# Editing a minibinder against SarZ

Our target is the HTH-type transcriptional regulator SarZ, from Alteromonadaceae.

Here is the target sequence: MQLNDMLAYKVAMLASDLSGSLAREYEAYQLTMPEWRVMATLGACLEGSQSKYKTAKEIAHATRLDKVQVSRAIERLNKNGVVKKRLSKKDKRSSLIALSKEGKAMYEQIIPRVVEWQNKRLENITDDEYRVFLKVIEALTP

And here is the starting minibinder: SGVLSAAGVKAEVLSIGKRVQEADDIEPLLEELKQLMKDNKKKRRLIERTLYKEEMKVSAELGSGNPAASKLVSVYVKLFQWRRKN

Here is the predicted structure of the unmutated complex.
């Protein structure tokens, strides 16, 4: 069995290729991957009726980033005025993080480009094939 | 009915998009786009790409953060999410 026949290697290479290609869409905004994932997590709150605020722990869970990466990303985004922080009234050890007005505007510039990037990647994949692919991913994810 | 040519679909998307820019409540207009996709299943990607290009144009003309551009972004993202599930 060659390396290219191994499931774990194929998935790792696909993830690397997708991540590298996606990074081109947010790099023009001088964002790192952790910073984009934090922004995207907070930006998803804009599309629902849920709270705009998330804790760093919730962000780490959603982004699959470790606590140090999330903390550094939040601090850089806050320093650049992209996110705002608030101390939690219920848990003084937690900050609540949300997109600022400027962060919302930046997210709204980037997110349609990310969606179009995904549509282009899937252009030769039927909607049914993509649905099955997502089911397989779910089945393989602990 | 509901089935349109490629040109008809493009025209309908642009018409809805213009109304989105001016609307106080985008949800009924999002429902129109969903119905357009249901009625024109082979043209779903054409619908999304037409809406994307219109959002890009409006953002370039009026600036990002403008309410008209923001409403188009919201409709585009919500329509994409809905298609993923349907």

The structures and binding effects that follow may be plausible, but all are computed and none is measured.

## R84K

Our first candidate makes the edit R84K in binder helix 4, and predicted binding is sharply reduced. In the parent, meaning the best design so far, this arginine rests against target Y130. With lysine, the model cannot place the binder reliably. Both side chains are positive, so keeping the charge is evidently not enough. We stay with arginine.

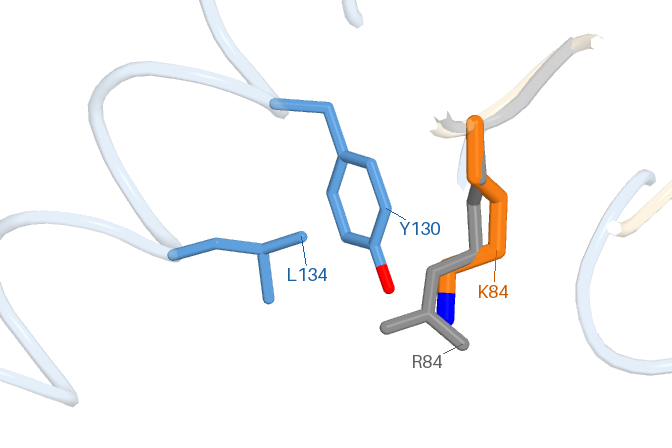
R84K is overlaid on the parent's pose near target Y130 and L134, with the old side chain gray, the new one orange and target residues blue. Here and below, any dashes link polar atoms that lie close in one sampled model; a bond that most other predictions lack is treated as absent in the text.

## E48L

Next comes E48L, in helix 3, which underperforms badly in silico. The parent's glutamate forms a hydrogen bond with target N119. A leucine side chain cannot do that, and no dependable complex emerges. Setting a hydrocarbon beside that polar amide may be the cost, and the edit is dropped.

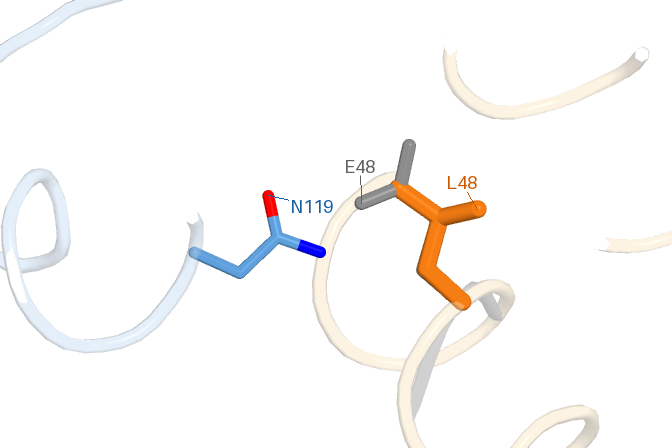
E48L is superimposed on the parent's pose beside target N119.

## V73Y

With V73Y, in helix 4, predicted affinity is far lower. The binder's valine sits against target E108 and P112, whereas the tyrosine candidate finds no well-defined position on the target. A plausible reading is that the ring is too large for the space, so we keep valine.

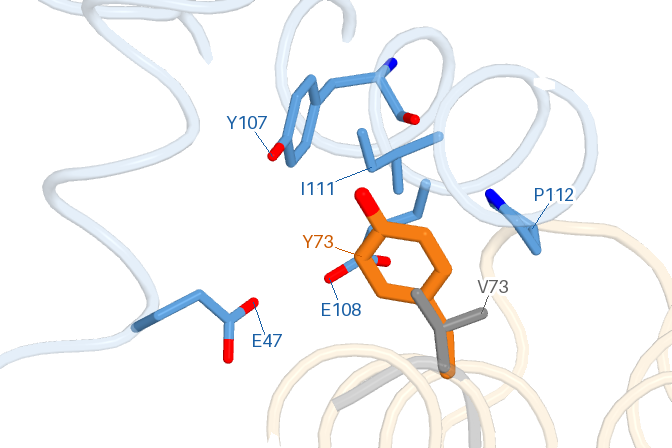
V73Y is laid over the parent's pose among target E47, Y107, E108, I111 and P112.

## F80N

Now take F80N, further along helix 4. By the model, this candidate is more likely to bind. Phenylalanine lies against target V115, Q118 and N119, a patch that is largely polar. Asparagine still touches V115 and adds a hydrogen bond to N119, although binder V77 loses its contact with target E47. An amide may simply suit these neighbors better than an aromatic ring does. This becomes the parent.

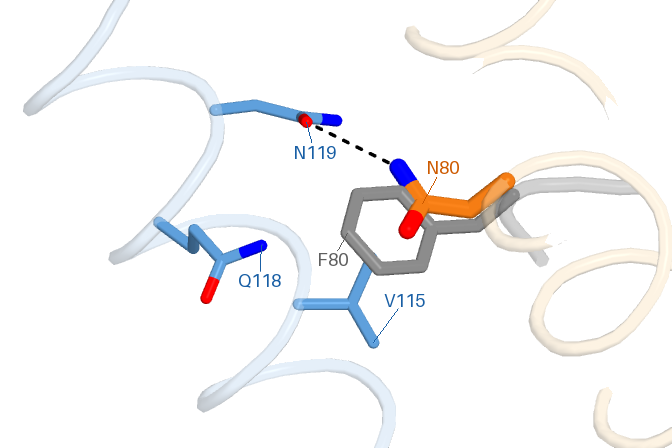
F80N is shown with target V115, Q118 and N119.

## E55V

Back in helix 3, E55V improves predicted binding. Both the old and new side chains touch target P112, but valine offers the proline ring a nonpolar surface and removes a negative charge near acidic target E108. Either could help. Elsewhere, binder M56 now reaches P112, and binder S64 gains a hydrogen bond to the backbone of target A105. We carry E55V forward with F80N.

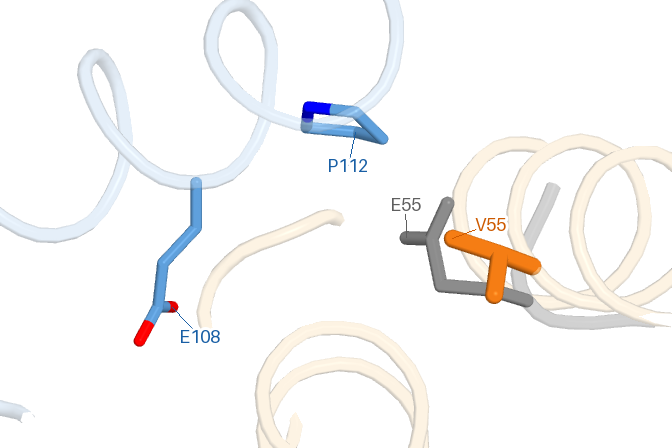
E55V appears beside target E108 and P112.

## N80V

The candidate with N80V underperforms the parent in silico. Valine preserves the contact with target V115 but gives up the hydrogen bond to target N119. Other contacts shift too: binder R45 and R84 gain bonds to the target backbone, while S64 loses its own, and R84 trades target D127 and Y130 for Q118. With both phenylalanine and valine behind asparagine, position 80 seems to prefer a polar group. N80 stays.

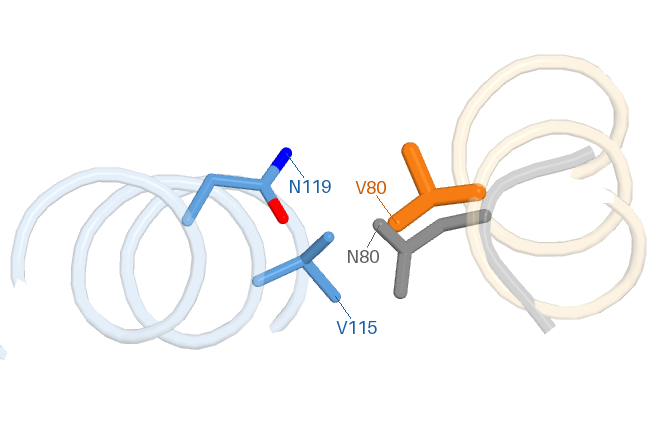
N80V is drawn with target V115 and N119.

## E48Y, Y52W and M56Y

Here E48Y, Y52W and M56Y arrive together, and predicted affinity is much lower. In the parent, binder E48 bonds to target N119, Y52 covers target P112 and E116, and M56 touches target P112 and R113. After the edits, the binder's placement is uncertain. Three larger rings on helix 3 may crowd the interface, but we cannot blame any single one, and none is kept.

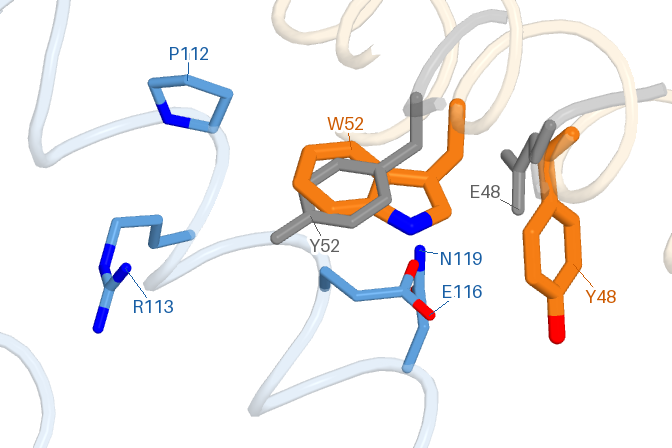
Y52W and E48Y are shown with target P112, R113, E116 and N119.

## S59Q

S59Q, also in helix 3, outperforms the parent in silico. Serine makes no lasting contact with the target, while glutamine forms a hydrogen bond to the backbone of target E108, presumably thanks to its longer reach. Farther away, binder R45 gains a salt bridge with target D127, and the backbone of binder R84 bonds to target R131. S59Q joins the parent.

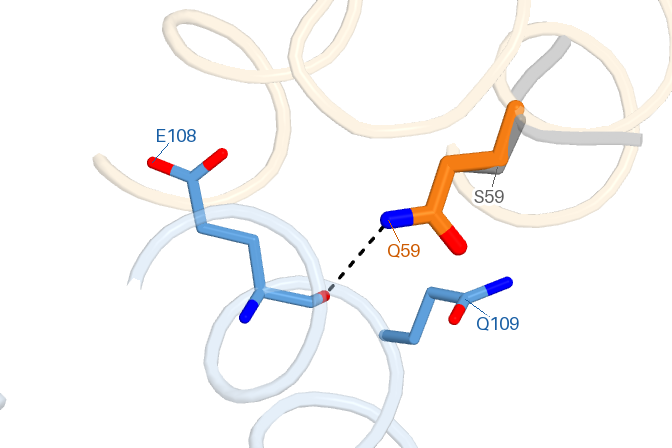
S59Q is pictured alongside target E108 and Q109.

## V73F, Y76V and R84V

Combining V73F, Y76V and R84V makes binding far less likely, by the model. Consider what these binder residues do in the parent. V73 meets target E108 and P112. Y76 lies across target P112 and V115 and bonds to E116. R84 engages target N119, D127, Y130 and R131. With all three replaced, no convincing complex remains. Added bulk at 73 and lost reach at 76 and 84 could each contribute, and we discard the set.

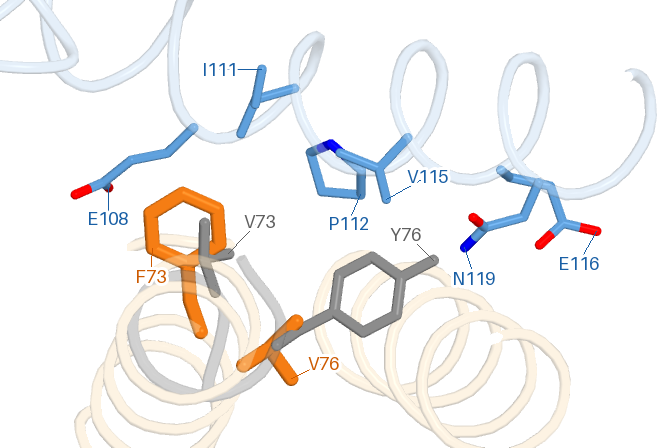
V73F and Y76V appear with target E108, I111, P112, V115, E116 and N119.

## R84D

R84D reverses a charge, and predicted binding is essentially unchanged. The arginine's contacts, including its salt bridge with target D127, give way to a hydrogen bond from aspartate to target Q118. Meanwhile, binder R45 exchanges bonds to the backbone of target L122 and E123 for salt bridges with E116 and E123, and binder E48 comes close to the like charge of target E116.

These gains and losses may balance. Still, the contacts do not explain why aspartate is tolerated when lysine, in an earlier parent, is so costly. We retain R84.

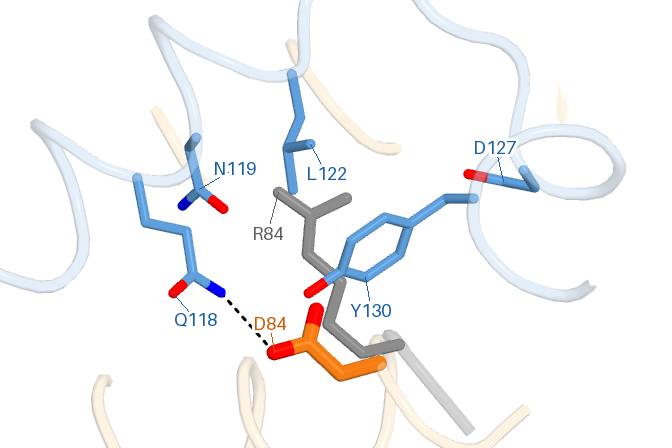
R84D is shown among target Q118, N119, L122, D127 and Y130.

## S70L, Y76V and R83H

Our next candidate carries S70L, Y76V and R83H, and it underperforms heavily in silico. In the parent, binder S70 bonds to target E108, Y76 spans target P112, V115 and E116, and R83 links target N119 and D127. The model offers no trustworthy arrangement for the candidate. Y76V has now appeared in two large drops, which casts suspicion on losing the ring, but other edits accompany it both times. The parent stands.

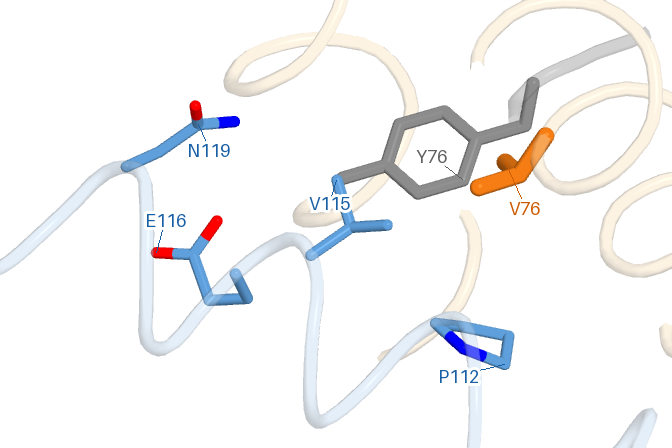
Y76V is drawn beside target P112, V115, E116 and N119.

## V55F

Predicted affinity is far lower with V55F. Phenylalanine touches target P112 just as valine does, but binder M56 loses that proline, Q59 loses its bond to the target E108 backbone, and R84 loses its bond to target R131. The ring may be pushing its neighbors away, suggesting that size matters here as well as nonpolar character. We keep V55.

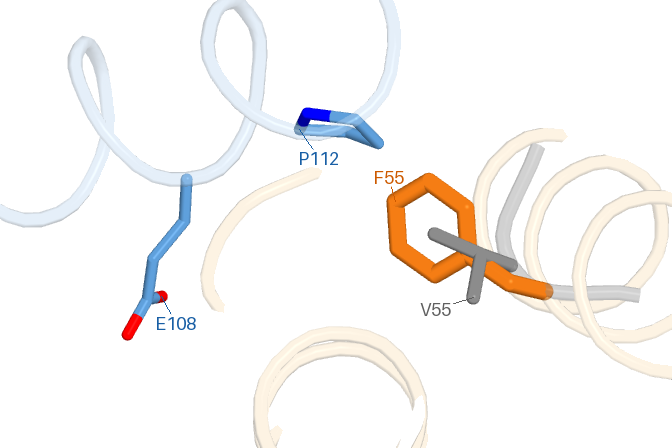
V55F is seen next to target E108 and P112.

## K78R

With K78R, in helix 4, the candidate performs about level with the parent in silico. Lysine only grazes target E47, and arginine finds no consistent partner. This position probably contributes little, so we leave K78 in place.

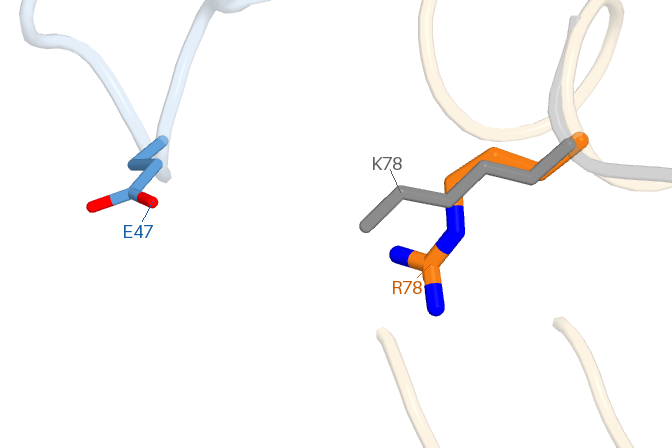
K78R is shown with target E47.

## V73N

V73N greatly reduces predicted binding. Asparagine still meets target P112 but lacks valine's contact with target E108. Binder R45 also loses its salt bridge to target D127, and R84 its bond to target R131. Asparagine is close to valine in size, so polarity or shape is the likelier problem. Taken with the aromatic candidates, this points to a small, nonpolar residue at 73, and valine remains.

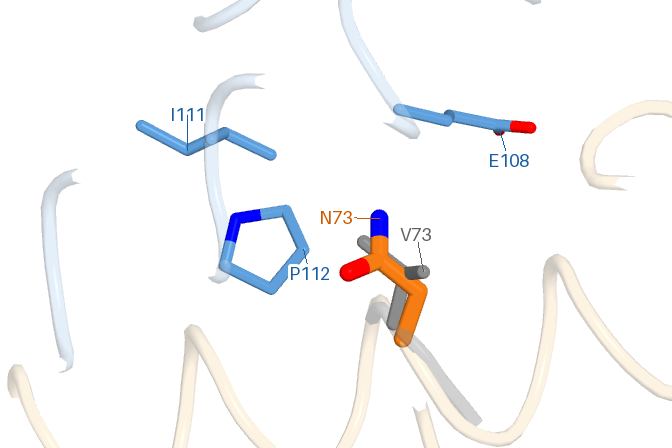
V73N appears with target E108, I111 and P112.

## R45M

The R45M candidate, edited in helix 3, is about as likely to bind as the parent, by the model. Arginine bonds to the backbone of target L122, E123 and I125 and pairs with D127. Methionine replaces all that with a contact against target N119. Those arginine bonds may be worth less than they look, perhaps because water competes for them. The edit is not carried forward.

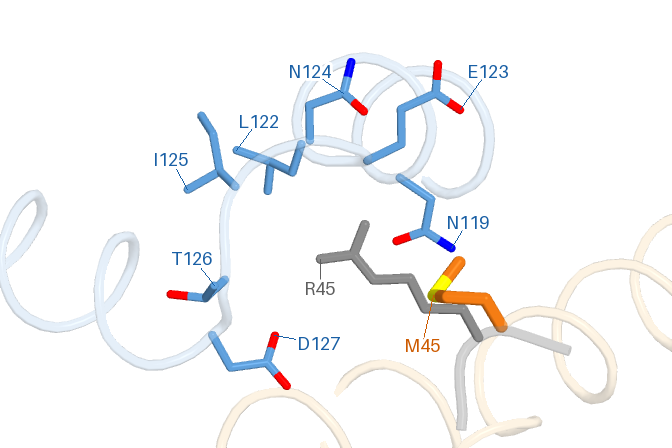
R45M is pictured with target N119 and the stretch from L122 to D127.

## R44D, R83Q and R84Y

When R44D, R83Q and R84Y are made together, predicted affinity is much lower. Each of these binder arginines forms a salt bridge with target D127 in the parent, and without them the model cannot settle on a bound arrangement. Removing the whole positive cluster while adding an acid is a plausible cause, though the individual effects cannot be separated. All three arginines stay.

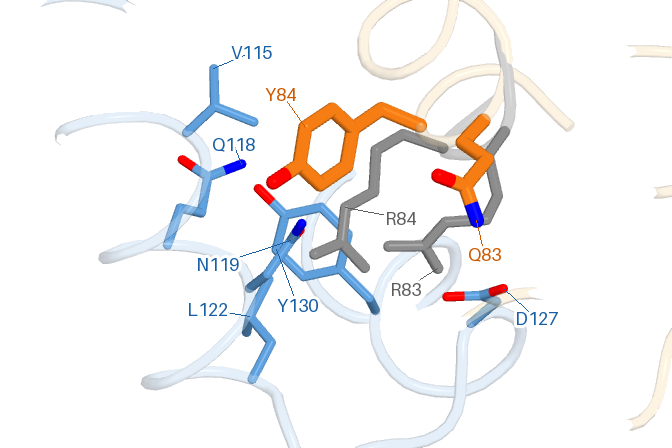
R84Y and R83Q are overlaid on the parent's pose with target V115, Q118, N119, L122, D127 and Y130.

## R45N, E48Q and Y76F

Now we combine R45N, E48Q and Y76F, and predicted binding is improved. Of the arginine's contacts, binder N45 keeps only a bond to the target E123 backbone. Q48 merely brushes target N119, where glutamate makes a hydrogen bond. F76 still lies on target P112 and V115 but has no hydroxyl for E116. Binder R83 and R84 also lose bonds to target N119 and R131, respectively.

These losses do not explain the gain. Burying fewer charged and polar groups might help, but no single edit can take the credit. All three are kept.

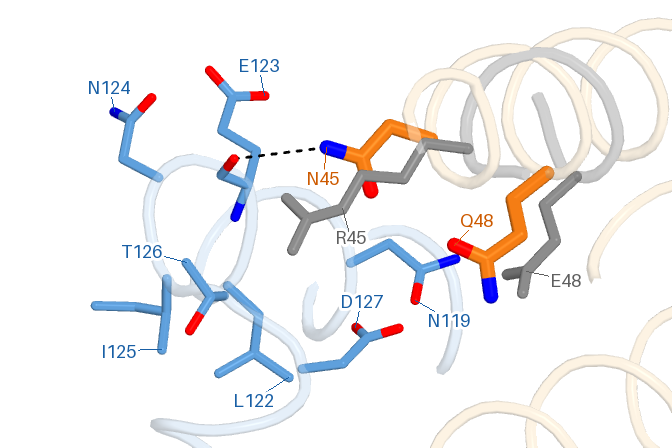
R45N and E48Q are shown with target N119 and residues L122 through D127.

## What SarZ wants from a binder

The best design overall carries R45N, E48Q, E55V, S59Q, Y76F and F80N. It far outperforms the start in silico, and its interface is modelled with confidence.

Here is its sequence: SGVLSAAGVKAEVLSIGKRVQEADDIEPLLEELKQLMKDNKKKRNLIQRTLYKEVMKVQAELGSGNPAASKLVSVFVKLNQWRRKN

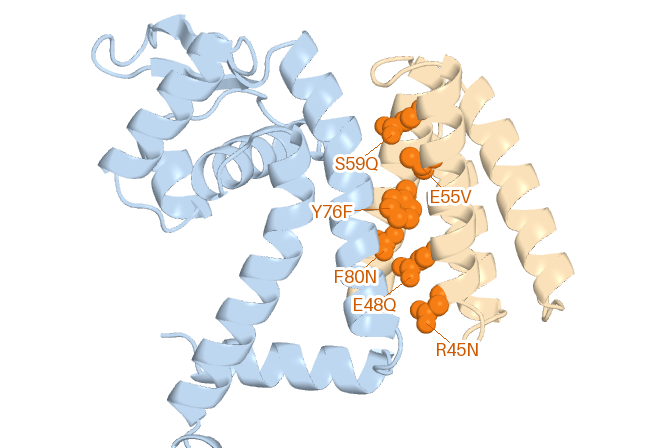
The whole final complex shows the target in pale blue, the binder in pale orange and the side chains that differ from the start as orange spheres.

The predictions favor a closely fitted nonpolar center around target P112 and V115, with valines at binder positions 55 and 73 and aromatic rings retained at 52 and 76. Beside that center, they favor neutral amides: a glutamine at 59 that reaches the target E108 backbone, and an asparagine at 80 near target V115 and N119, although its hydrogen bond does not persist in the final model.

Toward the edges, the best design keeps binder S64 and S70 bonded to target Q109 and E108, and arginines at 44, 83 and 84 around target D127. Binder positions 45 and 78 look more forgiving, while 84 tolerates aspartate in the one setting tried.

The predictions argue against bulky rings at binder positions 55 and 73, asparagine at 73, hydrophobic side chains at 48 and 80, lysine at 84, and replacing the whole arginine cluster at once. Above all, they favor side chains whose size and polarity suit their surroundings, even when that means fewer hydrogen bonds.